# Shaping a nanobody against MsrB

The target is peptide methionine sulfoxide reductase MsrB from Gammaproteobacteria.

Target sequence: MKKINENLTPEELFVLKDKGTERPFTGKFDSFFEDGIYKCKNCDAELFRSDSKYDAGCGWPSFFEAANEKAIKYKEDNSIFGRPRTEILCASCDGHLGHVFEDGPKEKTGLRYCVNSISIDFDKEKNN

Starting nanobody, numbered sequentially along the chain: QVQLVETGGGLVQAGGSLRLSCAASGRDSSLFGMAWFRQAPGTEREFVALIYYNGNTHYADSVKGRFVISRDNDKNMAYLQMNSLKSEDTAIYYCGALRPDIMPSYSDSGDYDYWGQGTQVTVSS

Every structure and binding outcome here is predicted, not measured.

## The CDR1 and CDR2 aromatics

Q: What does p.Phe32Tyr/p.Tyr52Asn, in CDR1 and CDR2, do to the starting nanobody?

A: It is predicted to impair binding. The binder's Phe32 originally rests against target Pro24, Phe25, Cys58 and Trp60, and its Tyr52 meets the same cysteine. The mutant has no reliable pose. Losing the ring at 52 may cost packing, but the two effects cannot be separated.

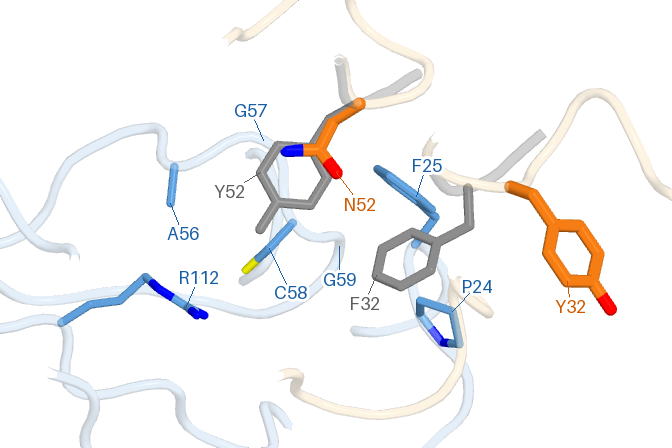
p.Phe32Tyr/p.Tyr52Asn laid onto the earlier pose, with old side chains gray, new ones orange and target residues, including Phe25 and Cys58, blue. In every panel, a dashed line is a polar contact in that particular model; some don't hold up in repeat predictions, and the text doesn't count them.

## CDR3 and its surroundings

Q: How does p.Met103Leu/p.Pro104Phe/p.Tyr106Asp fare in CDR3?

A: Computed binding goes down sharply. The binder's Met103 normally nestles among target residues including Trp60, Phe101 and Cys114, while its Pro104 touches target Trp60 and its Tyr106 touches target Asp103. The new contacts are uncertain, but a reshaped loop and two neighboring negative charges could both hurt.

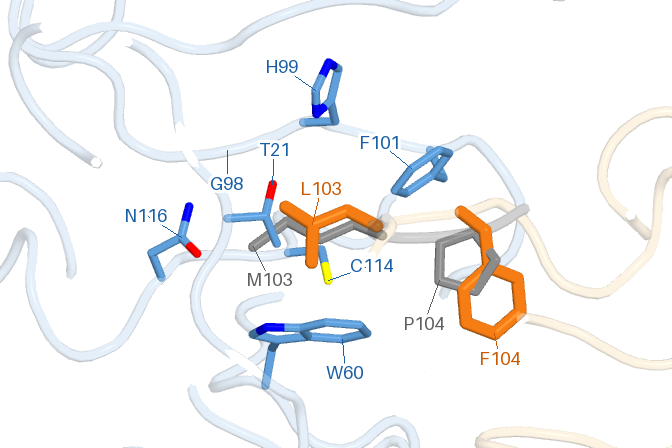
p.Met103Leu/p.Pro104Phe near target Trp60, Phe101 and Cys114.

Q: What about p.Ile102Trp alone?

A: Predicted binding is weaker. The binder's Ile102 lies against target Ile80, and with tryptophan there the nanobody cannot be placed confidently. The large ring may be too bulky for this spot.

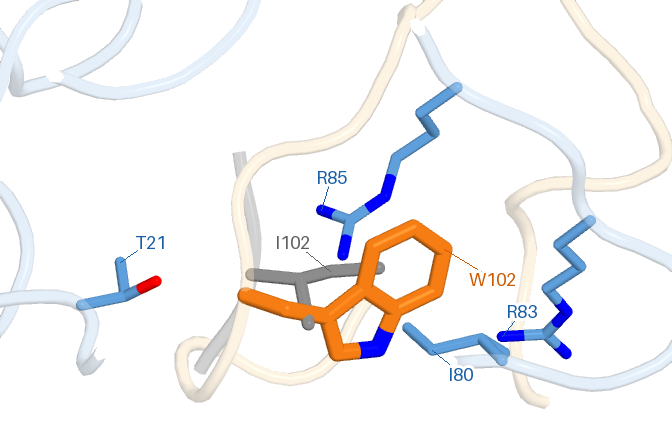
p.Ile102Trp near target Ile80, Arg83 and Arg85.

Q: Where does p.Tyr52Thr/p.Ser105Arg/p.Asp111Glu land?

A: It scores far below the running best. The original tyrosine touches target Cys58, the serine touches target Phe101, and the aspartate forms a salt bridge with target Arg83. No dependable pose emerges. Glutamate keeps the charge, so its extra length, the lost ring or the bulky arginine could be responsible.

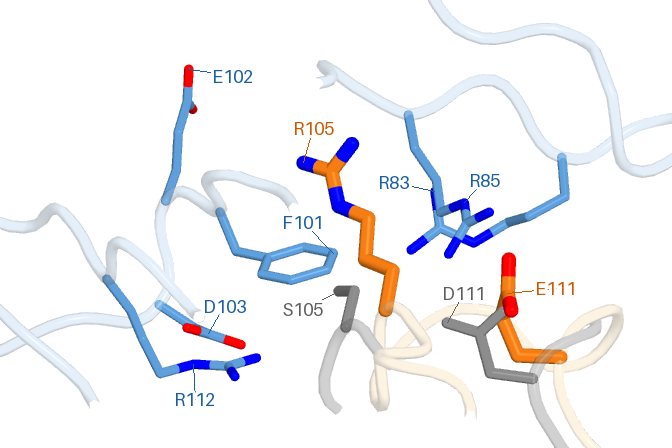
p.Ser105Arg/p.Asp111Glu laid onto the earlier pose, near target Arg83 and Phe101.

Q: What follows from p.Pro100Leu/p.Ser105Tyr?

A: A predicted loss. Before the change, the proline sits against target Pro24 and the serine against target Phe101. Afterward, the arrangement is unclear. Removing proline may loosen CDR3, and tyrosine may crowd the space that serine occupies.

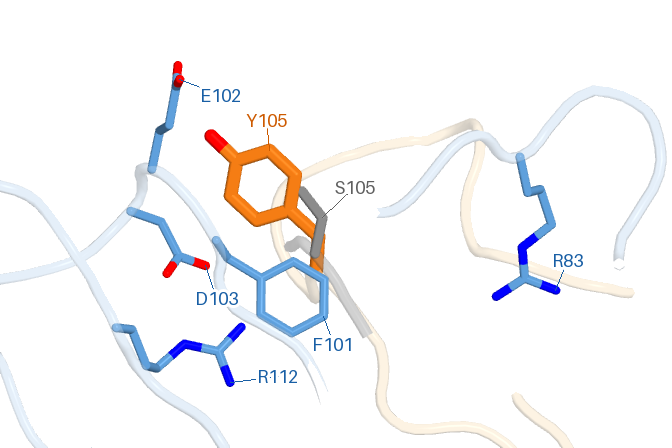
p.Ser105Tyr near target Arg83, Phe101 and Asp103.

Q: What does p.Asp101Gly do in the same loop?

A: It brings a large predicted gain and becomes the running best. Both aspartate and glycine only graze target Thr21, so direct contacts do not explain this. Elsewhere, the binder's Asn56 now reaches target Gly57, and its Arg99 reaches target Ile80. Glycine may let the loop settle better, or remove an unhelpful charge.

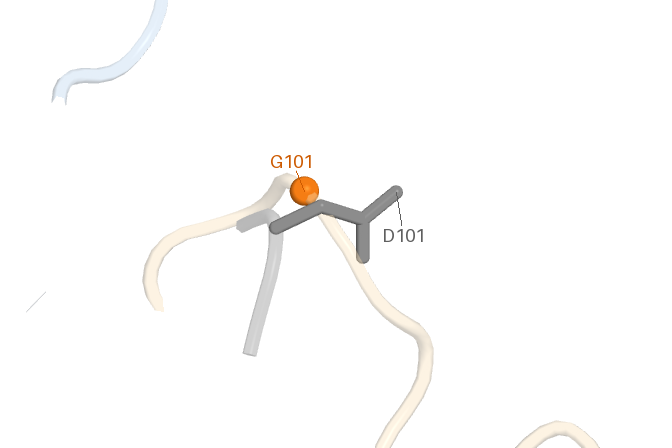
p.Asp101Gly, with no target residue close enough to draw.

Q: On that background, how does p.Tyr52Phe/p.Gly101Leu/p.Ile102Tyr perform?

A: Predicted binding is much weaker. In the running best, binder Tyr52 touches target Phe25, Gly57 and Cys58, and binder Ile102 touches target Ile80 and Arg85. The mutant's contacts are unresolved. Giving up glycine and again placing a ring at 102 are both plausible costs.

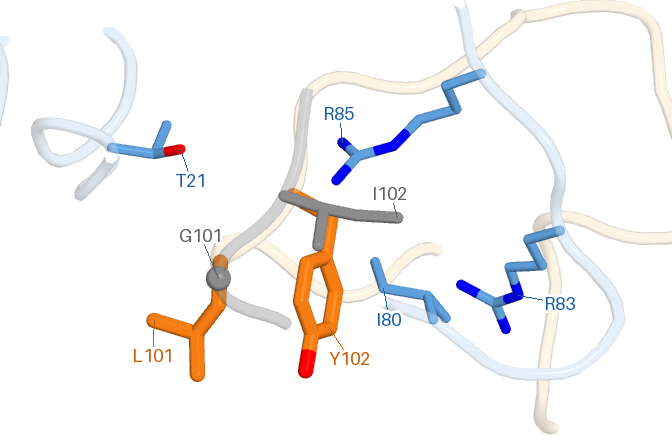
p.Gly101Leu/p.Ile102Tyr near target Thr21, Ile80 and Arg85.

## Around target Cys58 and Arg83

Q: What happens with p.Phe32Tyr/p.Tyr52Phe/p.Tyr53Ile, across CDR1 and CDR2?

A: Computed binding goes up, and all three substitutions carry forward. Binder Tyr32 covers target Pro24, Phe25, Cys58 and Trp60, and adds a hydrogen bond to that cysteine's backbone, which phenylalanine's ring cannot make. Binder Phe52 keeps target Gly57 and Cys58 but leaves Phe25, now met by the previously unengaged binder position 53.

In CDR3, the binder's Ser105 gains a hydrogen bond to target Arg83, and its Tyr106 gains bonds to target Asp103 and Arg112. No single substitution can claim the credit.

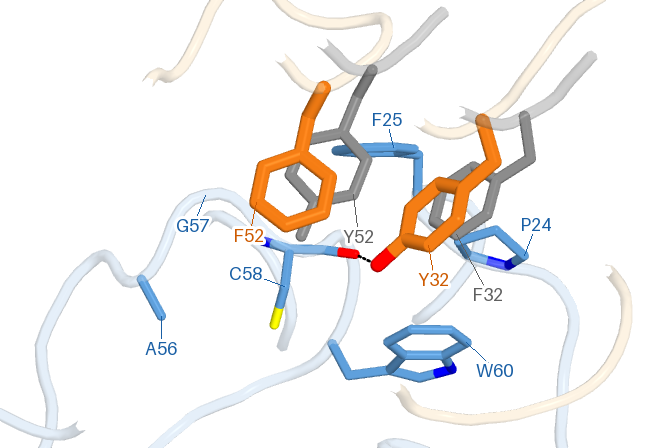
p.Phe32Tyr/p.Tyr52Phe near target Phe25, Gly57, Cys58 and Trp60.

Q: How does p.Tyr32Phe/p.Gly110Val, in CDR1 and CDR3, compare?

A: It scores far below the running best. Binder Phe32 loses both the packing and the hydrogen bond with target Cys58. Valine leans on target Arg83, which glycine hardly reaches, while binder Met103 loses its backbone bond to target Arg85. The missing hydroxyl is a suspect, though valine may also disturb CDR3.

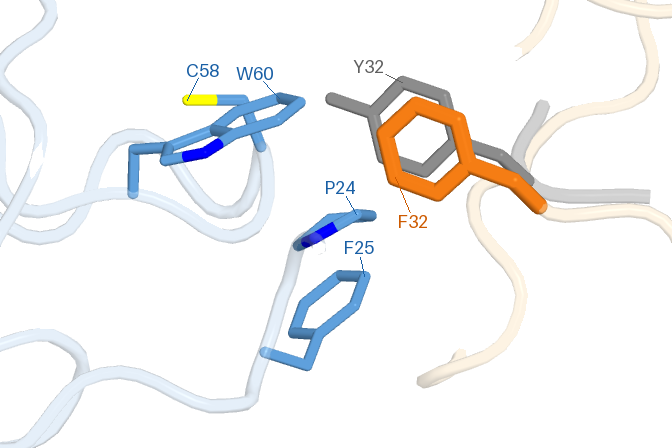
p.Tyr32Phe near target Pro24, Phe25, Cys58 and Trp60.

Q: And p.Tyr32Phe/p.Tyr106Asn/p.Asp111Ser?

A: This is a large predicted loss. Binder position 32 again lets go of target Cys58. The binder's Asn106 retains only a backbone bond to target Asp103, and its Ser111 trades the salt bridge with target Arg83 for a backbone bond. A new bridge from binder Asp113 to that arginine apparently fails to compensate.

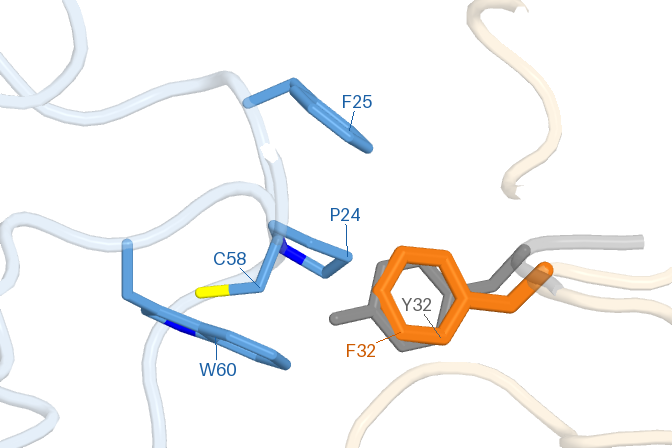
p.Tyr32Phe with target Pro24, Phe25, Cys58 and Trp60 around it.

Q: What is the effect of p.Phe52Ser/p.Gly110Ile?

A: It is predicted to impair binding severely. Serine only brushes the target where phenylalanine lies against its Gly57 and Cys58, and isoleucine meets target Arg83. The unchanged binder Tyr32 also loses its hydrogen bond and its hold on target Pro24 and Phe25, suggesting that the ring at 52 helps seat it.

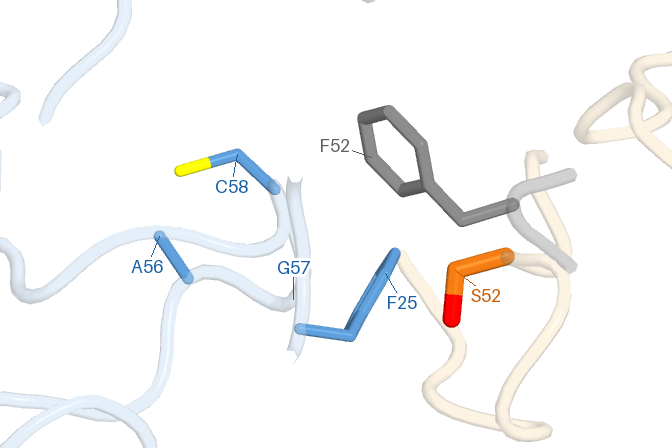
p.Phe52Ser near target Phe25, Gly57 and Cys58.

Q: What comes of p.Tyr32Trp/p.Phe52Leu/p.Ser105Arg?

A: Computed binding goes down steeply. The mutant replaces both binder rings beside target Cys58, along with the serine bonded to target Arg83, and yields no trustworthy pose. Tryptophan and arginine each add bulk and remove a hydroxyl, which may spoil the fit.

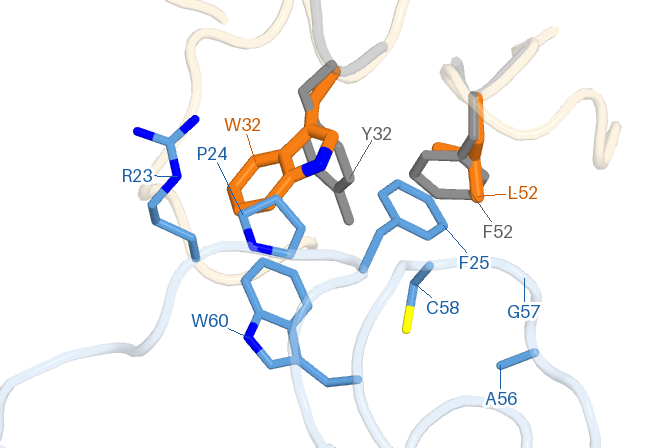
p.Tyr32Trp/p.Phe52Leu laid onto the earlier pose, near target Phe25, Cys58 and Trp60.

## The target's Trp60 pocket and its flanks

Q: How does p.Asn56Tyr/p.Ile102Glu, in CDR2 and CDR3, turn out?

A: It is predicted to improve binding and becomes the running best. Where asparagine touches only target Gly57, tyrosine extends across target Asp55, Ala56 and Gly57 and hydrogen-bonds to the aspartate. Glutamate preserves the contact with target Ile80 while adding a salt bridge to target Arg85. Either or both could supply the gain.

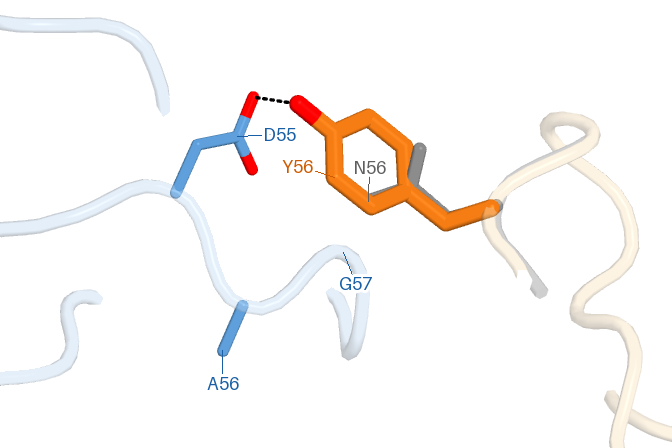
p.Asn56Tyr near target Asp55, Ala56 and Gly57.

Q: What does p.Met103Trp do by itself?

A: Predicted binding is far weaker. Methionine fits among target Thr21, Trp60, Gly98, Phe101, Cys114, Val115 and Asn116, with its backbone bonded to target Arg85. The mutant finds no convincing placement, probably because a rigid double ring cannot follow a slender, flexible chain into this pocket.

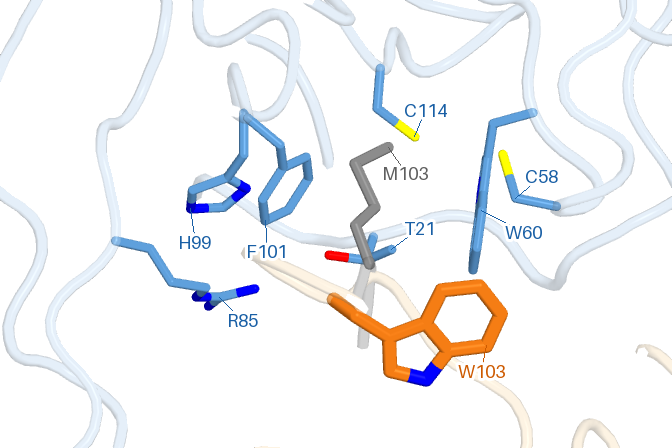
p.Met103Trp laid onto the earlier pose, near target Trp60, Phe101 and Cys114.

Q: Where does p.Tyr32Ile/p.Gly101Asp stand?

A: It scores far below the running best. Isoleucine keeps target Pro24 and Phe25 but loses target Cys58, Trp60 and the hydrogen bond. Aspartate, like glycine, merely skims target Thr21, yet restoring it reverses an earlier predicted gain. Both substitutions may contribute.

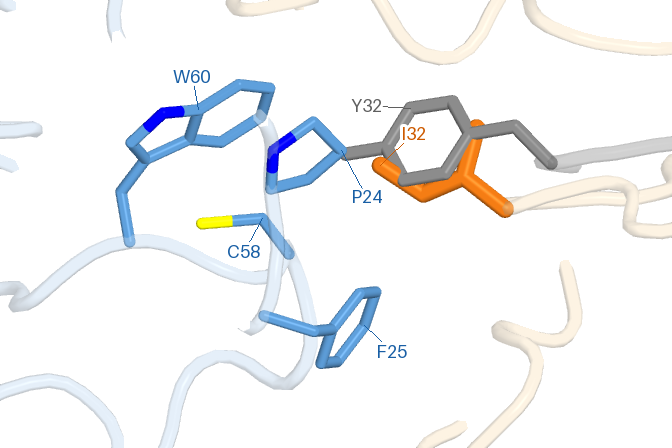
p.Tyr32Ile near target Pro24, Phe25, Cys58 and Trp60.

## Beside target Asp103 and Arg112

Q: What results from p.Asn54Leu/p.Tyr56Ile/p.Tyr106Asn?

A: A large predicted loss. All three original binder residues combine packing with hydrogen bonds: Asn54 to the target's Gly57 backbone, Tyr56 to target Asp55, and Tyr106 to target Asp103 and Arg112. Leucine and isoleucine lack polar side chains, and asparagine lacks tyrosine's reach, though the pose is too uncertain to confirm these explanations.

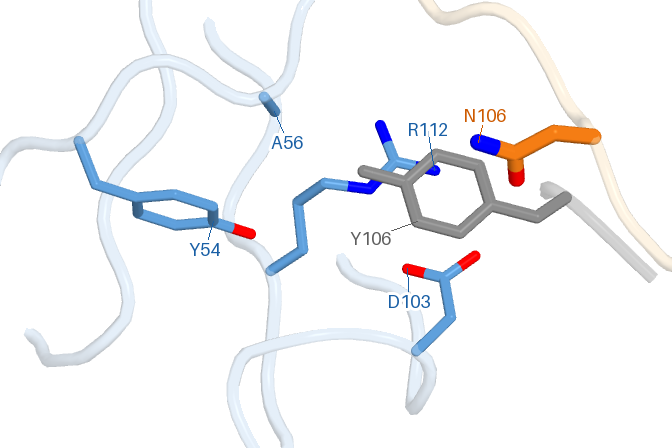
p.Tyr106Asn laid onto the earlier pose, near target Asp103 and Arg112.

Q: How does p.Tyr106Phe/p.Gly110Arg fare?

A: Predicted binding is about the same, so the running best stays. Phenylalanine loses the hydrogen bond to target Arg112 but still lies against it and target Asp103, and also reaches target Cys58. The new arginine touches target Pro84, and contacts around target Arg83 reshuffle. The ring at 106 may matter more than its hydroxyl, unless the other changes mask a cost.

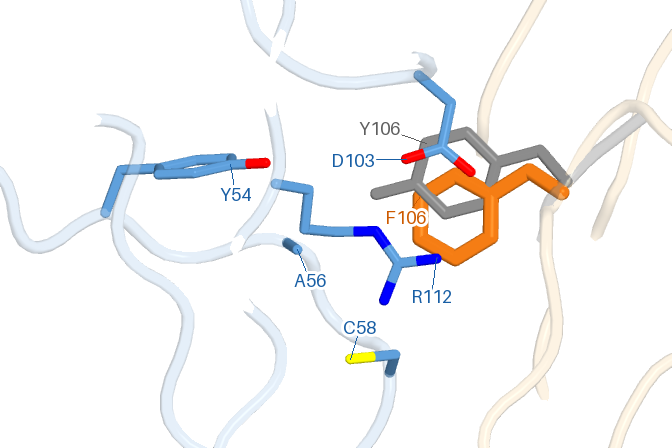
p.Tyr106Phe near target Cys58, Asp103 and Arg112.

## The whole interface

The best design overall carries p.Phe32Tyr/p.Tyr52Phe/p.Tyr53Ile/p.Asn56Tyr/p.Asp101Gly/p.Ile102Glu. Its interface is confidently modelled, and its predicted binding is far stronger than the starting nanobody's.

Final sequence: QVQLVETGGGLVQAGGSLRLSCAASGRDSSLYGMAWFRQAPGTEREFVALIFINGYTHYADSVKGRFVISRDNDKNMAYLQMNSLKSEDTAIYYCGALRPGEMPSYSDSGDYDYWGQGTQVTVSS

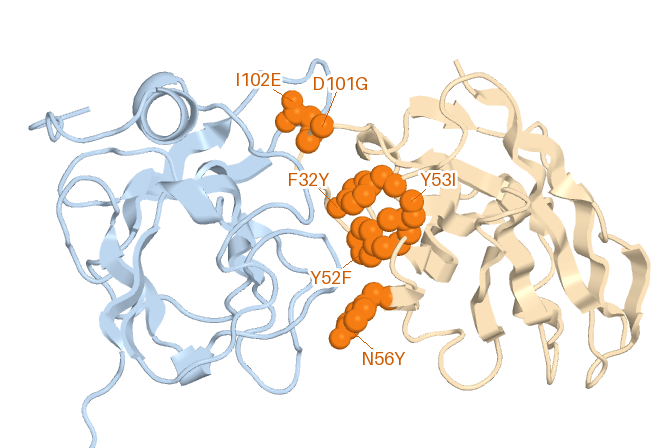
The final complex, with the target pale blue, the binder pale orange and side chains that differ from the start as orange spheres.

In the binder's CDR3, the predictions favor methionine at 103 to fill the pocket lined by target Trp60, Phe101 and Cys114. They also favor glycine at 101, the only gain traced to a single substitution. Acidic side chains at binder 102, 108 and 111 complement target Arg85 and Arg83, while a small serine at 105 and an aromatic ring at 106 appear to suit the adjoining surface.

In CDR1 and CDR2, they favor tyrosine at 32 to combine packing with a bond to the target's Cys58 backbone, an aromatic ring at 52, isoleucine at 53 against target Phe25, and hydrogen-bonding side chains at 54 and 56. These preferences come from combined substitutions, so each is less certain.

The clearest thing to avoid is tryptophan at binder 102 or 103. More tentatively, the predictions argue against adding bulk at 105, placing branched hydrophobic residues at 110, replacing tyrosine at 32, or removing the rings at 52 and 106.